The target is the DSBA oxidoreductase of Trypanosoma.

Target sequence: MTKQVVVEVISDVTCPWCWVGKRSIEKAASEQDIPLELHWRPFQLYPEMQSPGPRVVDVLGKKFGSEVVRQWMQLPETIPLNRRSTASDLGLQFSLRGDARTFNTYNCHLLLTYFGERQRDYKLQSDLQEVLFRRTHQEGRNLGVLSELVEATKEVGITREEVQSILGDRDLQNFLDDVLRRTRLHPPRGFNGVPHFTFPNGQIISGSQNLCVFAEVLRKNV

Starting binder sequence: DDDDDDVYMDNRAYIILKVMKMLSQFTFTLKLLAEEDVVKNNPKLAKEFKELQEMLEEIKKIKDPKEKLKLLKKFRKKLKKHQRKMRQ

Predicted structure:
Amino acid sequence: MTKQVVVEVISDVTCPWCWVGKRSIEKAASEQDIPLELHWRPFQLYPEMQSPGPRVVDVLGKKFGSEVVRQWMQLPETIPLNRRSTASDLGLQFSLRGDARTFNTYNCHLLLTYFGERQRDYKLQSDLQEVLFRRTHQEGRNLGVLSELVEATKEVGITREEVQSILGDRDLQNFLDDVLRRTRLHPPRGFNGVPHFTFPNGQIISGSQNLCVFAEVLRKNV
Amino acid sequence: DDDDDDVYMDNRAYIILKVMKMLSQFTFTLKLLAEEDVVKNNPKLAKEFKELQEMLEEIKKIKDPKEKLKLLKKFRKKLKKHQRKMRQ
């Protein structure tokens, strides 16, 4: 029997390690022929961020001056994965430090929550999550802006009218607010920030880990 | 969420951004906790909550980002302990 391994992932769109984690667990599952289904749960790294959000260099330059911006620009352009996996091994290309940005991810989470929790279409949810990660972290787009969200959702076959209907759904907003509140006030056992993976047998992976760690835990959940 | 610390520890911009993120998250968490009935109605939890509020305000006054980060990590441990007690 090839029953899917269902893994819950608490994540935020502006979290680069969440994209690394997604690709890591997917690669680990694929290499072992383990059917995987990811269920994405919302979290906001910047819960009070105004929309549209700023570029990182603009925040640093305004508050701390040009020397701090220079230090930011000196960090490696790719996330260092030497102990885990390289971005190249996972097929990831990250945008330049000058393009890095923060934005309010609430509307991203409304869309993800709609397709996951309401529609139970976790394939579409994960496909959308990948587009949101790529447009954020590879292309430097501001997904706090409605037109950017509409362009992202077109990649997974969602119309502008559907996006506007989902984002305006009061009951969905109340549901998302409750989930965000509950996760923050009553985080799951072992929660130490995003990404947070919970496996069917109760094992937890916190943060992005080596492929071998994901592979081992996946095998224990077959 | 400390995955990058070992790699970027010498970079002041990294530390500043991490401090800003942690302060934003903890400030928001305390705003939500202030409204929880279990915290308001349990004297021990209410006292712990006030201590958390005072600790965060003192941390905000610290100017050195590295020292701030160290203390925010201690705050995080205390907050997690408080949240576990709320479940019990």

All structures and binding effects described here come from computational prediction, not laboratory measurement.

Swapping the binder's aspartate 1 to glycine, leucine 17 to phenylalanine, glutamine 25 to glutamate and phenylalanine 28 to tyrosine likely gives a poorer binder than the starting design, which remains the template. The pose shifts, and the new Phe17 lacks the leucine's packing against target Val56 and Leu60. Binder Glu25 loses target Phe43 and Leu45, while Tyr28 keeps the old ring's partners.

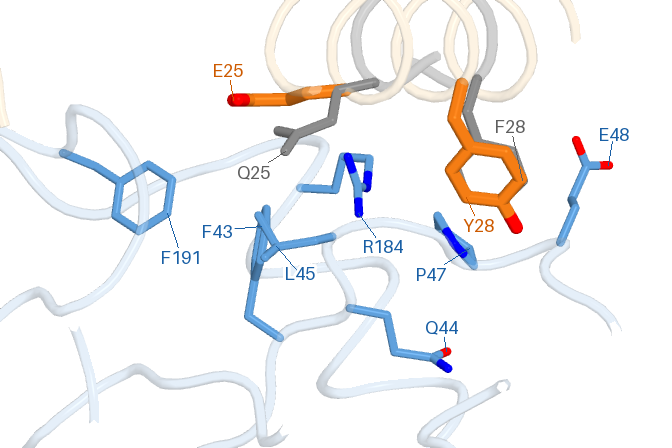
Glutamine 25 to glutamate and phenylalanine 28 to tyrosine near target Phe43, Leu45 and Arg184, with old side chains gray, new ones orange and target residues blue. These views use one predicted model apiece and draw its polar contacts as dashes; some don't hold up in repeat predictions, and the text doesn't count them.

Predicted affinity after swapping valine 7 to proline, alanine 13 to proline and leucine 17 to tyrosine is greatly reduced. Neither proline holds a steady contact, and binder Tyr17 leaves target Val56, Leu60 and Trp72 for Lys63. Proline, lacking a backbone hydrogen-bond donor, may suit position 13 in the first helix poorly.

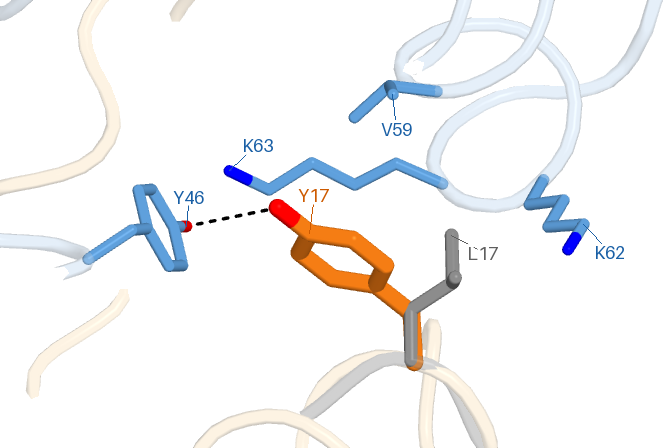
Leucine 17 to tyrosine near target Tyr46, Val59 and Lys63, with the old binder laid onto the new pose.

The variant with tyrosine 8 to glutamate, glutamine 25 to asparagine and phenylalanine 28 to tyrosine is expected to lose affinity. Binder Glu8 gives up the ring's packing on target Leu75, Pro76 and Pro80, a nonpolar patch ill suited to a charge. Binder Asn25 hydrogen bonds to target Arg184, apparently without compensating.

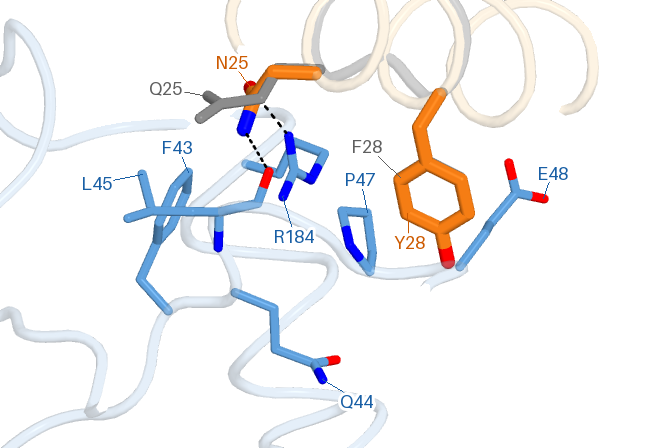
Glutamine 25 to asparagine and phenylalanine 28 to tyrosine near target Leu45, Pro47 and Arg184.

The computed outcome for aspartate 6 to glutamate, alanine 13 to serine, arginine 76 to tyrosine and lysine 80 to isoleucine is a large loss against the template. In a shifted pose, binder Ser13 trades target Gln71 for Phe64. Binder Ile80 cannot make the lysine's hydrogen bonds to target Phe191 and Asn192, although the new Tyr76 takes over the former.

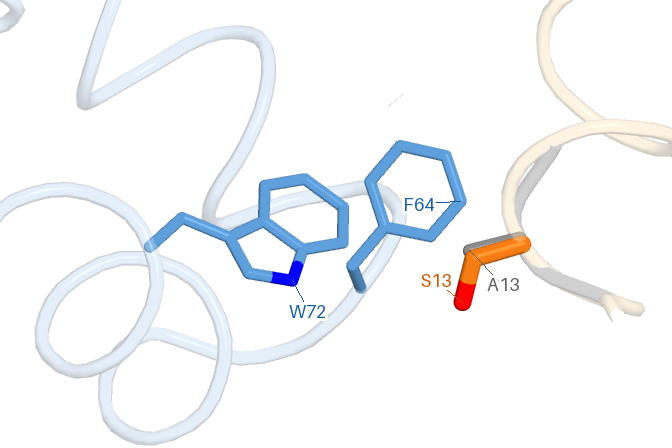
Alanine 13 to serine beside target Phe64 and Trp72, with the old binder laid onto the new pose.

Swapping leucine 17 to tyrosine, lysine 21 to glutamate and glutamine 25 to serine is predicted to leave binding about as tight as the template's. The binder repositions, with its Tyr17 hydrogen bonding to the backbone of target Thr14 and its Ser25 to target Arg184. These gains may offset lost packing on target Phe43, Val56 and Leu60. The template is unchanged.

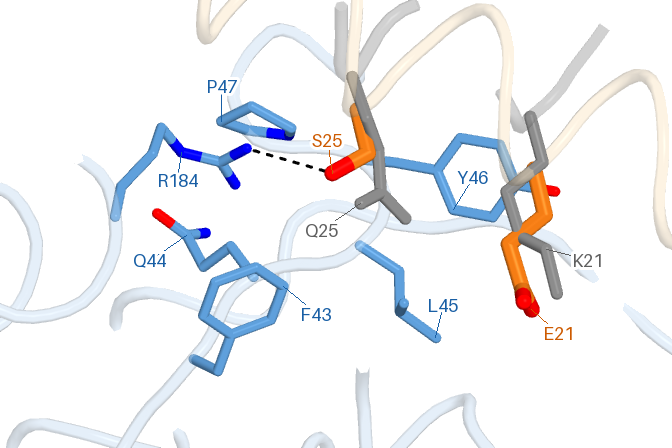
Glutamine 25 to serine and lysine 21 to glutamate near target Leu45, Tyr46 and Arg184.

The modelled effect on affinity of leucine 17 to tyrosine, lysine 21 to glutamate, leucine 23 to glutamate and glutamine 83 to leucine is beneficial, and this variant becomes the template. The pose shifts, placing binder Tyr17 against target Pro16 and Trp72. Binder Glu23 forms a salt bridge with target Lys63 where leucine had no steady partner. Binder Leu83 exchanges hydrogen bonds to the target backbone for nonpolar packing on target Leu185 and retains Pro187. The first two swaps also appeared in the preceding variant, suggesting that the latter two help, though neither is isolated.

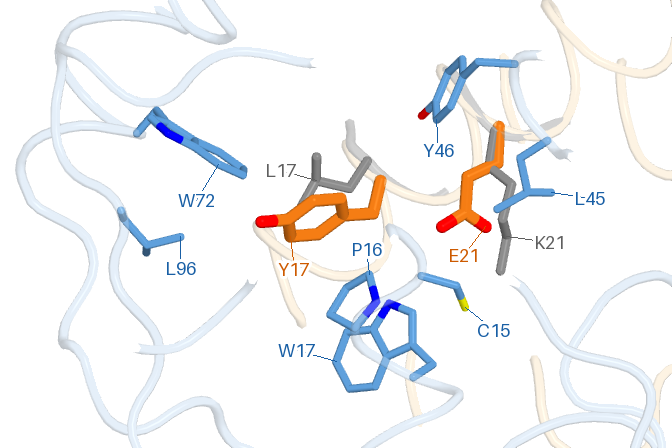
Leucine 17 to tyrosine and lysine 21 to glutamate near target Pro16, Leu45 and Trp72, with the old binder laid onto the new pose.

Aspartate 1 to serine, methionine 20 to isoleucine and phenylalanine 28 to tyrosine likely give a binder on par with the template, which is retained. Binder Ile20 keeps target Tyr46, Val59 and Leu60 and adds Lys63 and Phe64, so this site seems to accept either hydrophobic residue. Binder Tyr28 packs as phenylalanine did, and position 1 stays free.

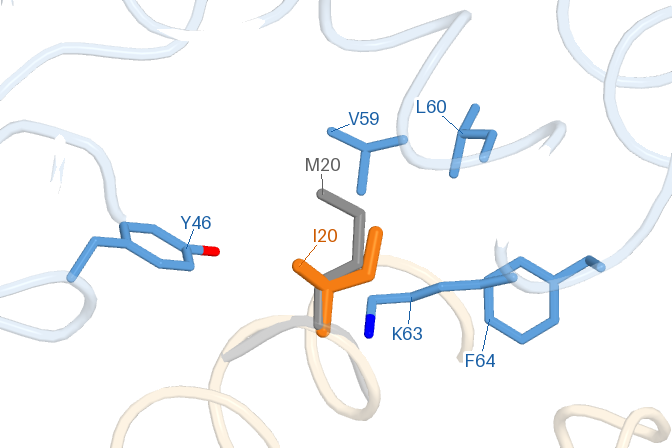
Methionine 20 to isoleucine among target Tyr46, Val59, Leu60, Lys63 and Phe64.

Computed affinity after aspartate 2 to asparagine, aspartate 4 to glycine, lysine 31 to isoleucine and arginine 87 to histidine is sharply reduced. The variant cannot be placed reliably, so its contacts are unknown. In the template, both aspartates only graze the target, whereas binder Lys31 pairs with target Glu48 and binder Arg87 hydrogen bonds to target His186, making those swaps likelier causes.

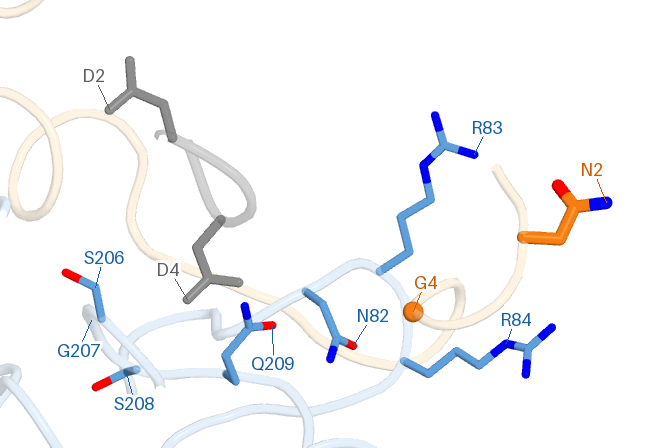
Aspartate 4 to glycine and aspartate 2 to asparagine near target Arg83, Ser208 and Gln209, with the variant laid onto the earlier design's pose.

The variant with isoleucine 16 to valine, leucine 32 to isoleucine, proline 65 to serine and arginine 76 to glutamate loses predicted affinity. The smaller Val16 touches target Phe64 instead of Leu60 and Trp72, perhaps underfilling this hydrophobic site. Binder Ser65 loses target Phe64, and binder Glu76 cannot donate the arginine's hydrogen bond to the target Asn192 backbone. Binder Ile32 still meets target Leu185.

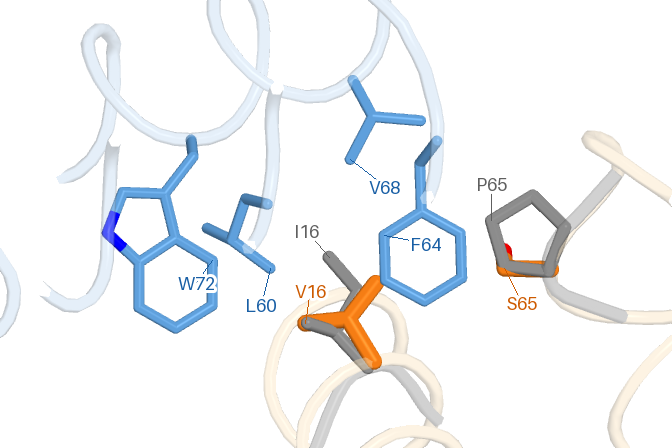
Isoleucine 16 to valine and proline 65 to serine near target Leu60, Phe64 and Trp72.

Relative to the template, the expected outcome for valine 7 to proline, isoleucine 16 to leucine and glutamine 25 to serine is a gain, and all three swaps are carried forward. Binder Leu16 adds target Phe64 and Met73 to Leu60 and Trp72, suggesting a better fit. In the N-terminal loop, Pro7 leaves target Asn82 for Ser208, Gln209 and Asn210. Binder Ser25 trades target Phe43 for hydrogen bonds to Arg184. Both Pro7 and Ser25 appeared earlier in variants without a gain, so their value may depend on context.

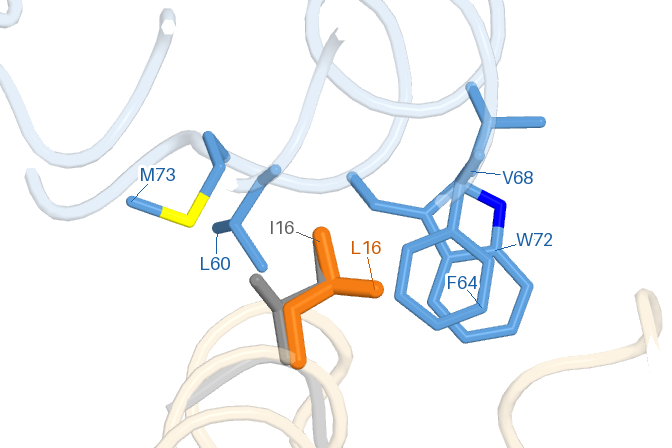
Isoleucine 16 to leucine among target Leu60, Phe64, Trp72 and Met73.

Swapping proline 7 to isoleucine, glutamate 21 to lysine and arginine 76 to lysine probably leaves the binder holding the target far less tightly. Binder Ile7 moves from target residues 208 to 210 over to Arg83, and its neighbor Tyr8 loses target Val20 and Ser208, suggesting that proline positions this loop. Binder Lys21 exchanges target Cys15 for Tyr46, while binder Lys76 hydrogen bonds to target Asn192 without the arginine's packing.

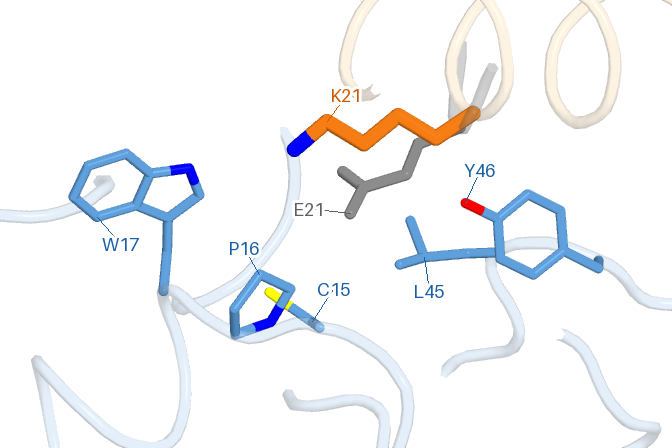
Glutamate 21 to lysine near target Cys15, Leu45 and Tyr46.

The predicted effect on affinity of tyrosine 14 to tryptophan, isoleucine 15 to lysine, leucine 16 to arginine and serine 24 to glutamine is strongly detrimental. The charged Lys15 and Arg16 lose the hydrophobic patch around target Trp72, plausibly because burying a charge there is costly. The pose shifts, binder Trp14 leaves target Trp17 and Ser208 for Phe64 and Pro80, and binder Gln24 lacks the serine's bond to the target Leu45 backbone.

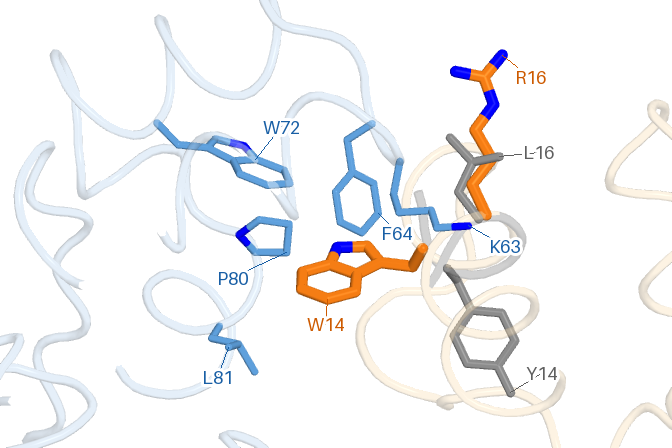
Tyrosine 14 to tryptophan and leucine 16 to arginine near target Lys63, Phe64 and Pro80, with the old binder laid onto the new pose.

Aspartate 6 to alanine, glutamate 23 to aspartate, lysine 31 to leucine and lysine 68 to arginine likely give a much poorer binder than the template. Salt bridges disappear as the pose shifts: the shorter Asp23 no longer pairs with target Lys63, and the uncharged Leu31 cannot pair with target Glu48. Binder Arg68 also loses the lysine's packing on target Phe64.

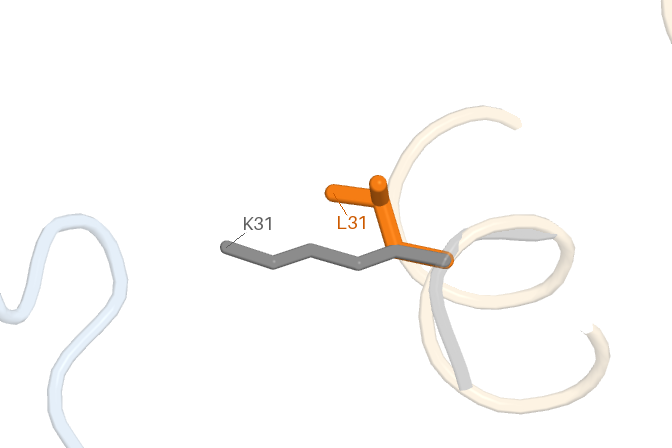
Lysine 31 to leucine, with the old binder laid onto the new pose and no target residue close enough to draw.

Modelled affinity after arginine 12 to histidine, alanine 13 to valine and lysine 80 to phenylalanine is essentially unchanged, and the template stays. Binder His12 keeps target Trp72, while Val13 loses a backbone hydrogen bond to it but retains target Met73 and Leu75. Binder Phe80 replaces hydrogen bonds with packing on target Pro187, Phe191 and Asn192, apparently an even trade.

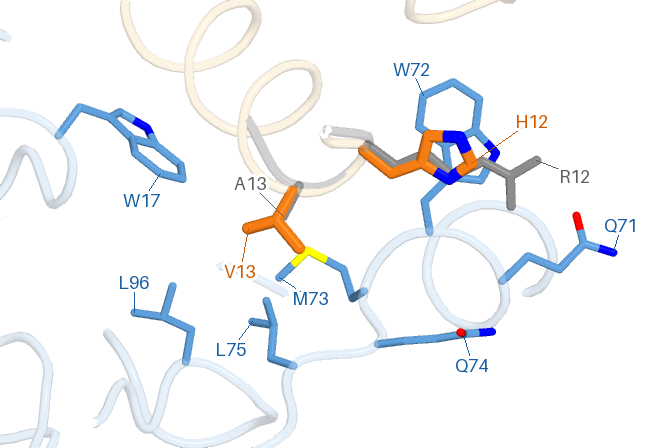
Alanine 13 to valine and arginine 12 to histidine near target Trp17, Trp72, Met73 and Leu75.

The variant with tyrosine 8 to glutamine, alanine 13 to leucine and lysine 68 to glutamine roughly keeps its predicted affinity and does not replace the template. Binder Gln8 loses the ring's packing around target Trp17 and Leu81, and binder Pro7 also disengages. The larger Leu13 reaches target Ile79 and Leu96, which may compensate, but the contacts do not fully explain this tolerance.

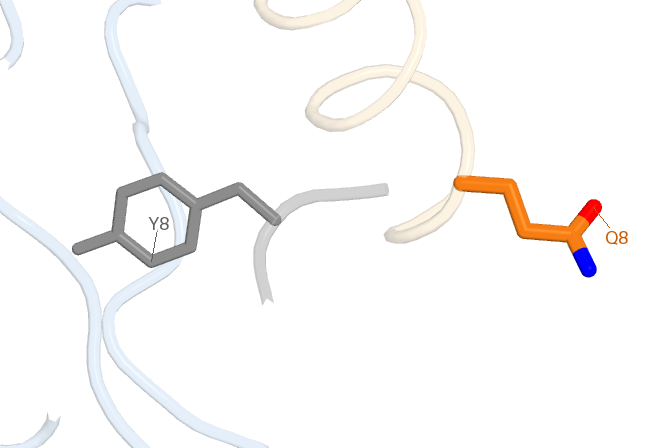
Tyrosine 8 to glutamine, with the old binder laid onto the new pose and no target residue near enough to show.

The computed outcome for alanine 13 to serine, tyrosine 14 to lysine and arginine 76 to lysine is a large loss against the template. The pose shifts, and the polar Ser13 leaves target Trp72, Met73 and Leu75 for Phe64. Binder Lys14 finds no steady partner, whereas the tyrosine ring packed on target Trp17 and Ser208. Binder Lys76 again lacks packing on target Asn192.

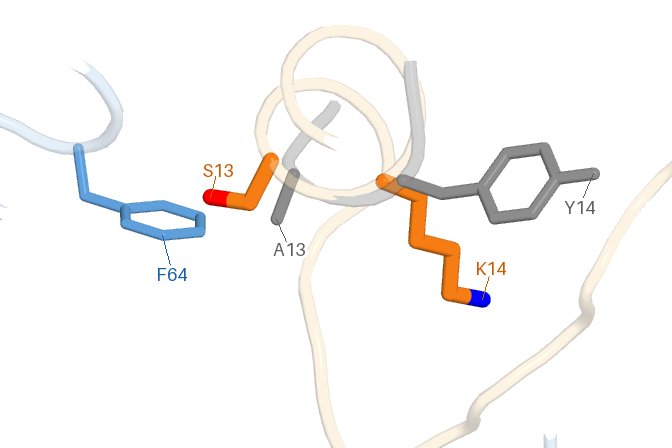
Alanine 13 to serine and tyrosine 14 to lysine with target Phe64, the old binder laid onto the new pose.

The best design, predicted to bind far better than the start and with a confidently modelled interface, carries Pro7, Leu16, Tyr17, Glu21, Glu23, Ser25 and Leu83.

Final binder sequence: DDDDDDPYMDNRAYILYKVMEMESSFTFTLKLLAEEDVVKNNPKLAKEFKELQEMLEEIKKIKDPKEKLKLLKKFRKKLKKHLRKMRQ

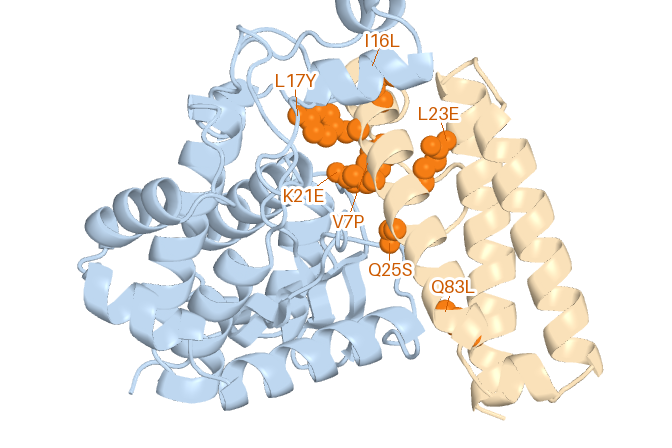
The final complex, with the target pale blue, the binder pale orange and side chains that differ from the start as orange spheres.

Because swaps always came in groups, individual preferences remain inferences. The predictions favor a hydrophobic face on the binder's first helix: leucine at 16 against target Leu60, Phe64, Trp72 and Met73, alanine, valine or leucine at 13, and methionine or isoleucine at 20. Binder Tyr14 and Tyr17 pack on target Trp17, and binder Phe28 against target Pro47 and Arg184. Along the same helix, the favored polar pairings are binder Glu23 with target Lys63, binder Lys31 with target Glu48 and binder Ser25 with target Arg184. Outside it, the predictions favor proline at 7 by target Ser208, arginine at 76 by target Asn192 and leucine at 83 by target Leu185. They argue against charges at binder positions 14 to 16, serine or proline at 13, shorter side chains at 16 or 23, and removing the charge at 31.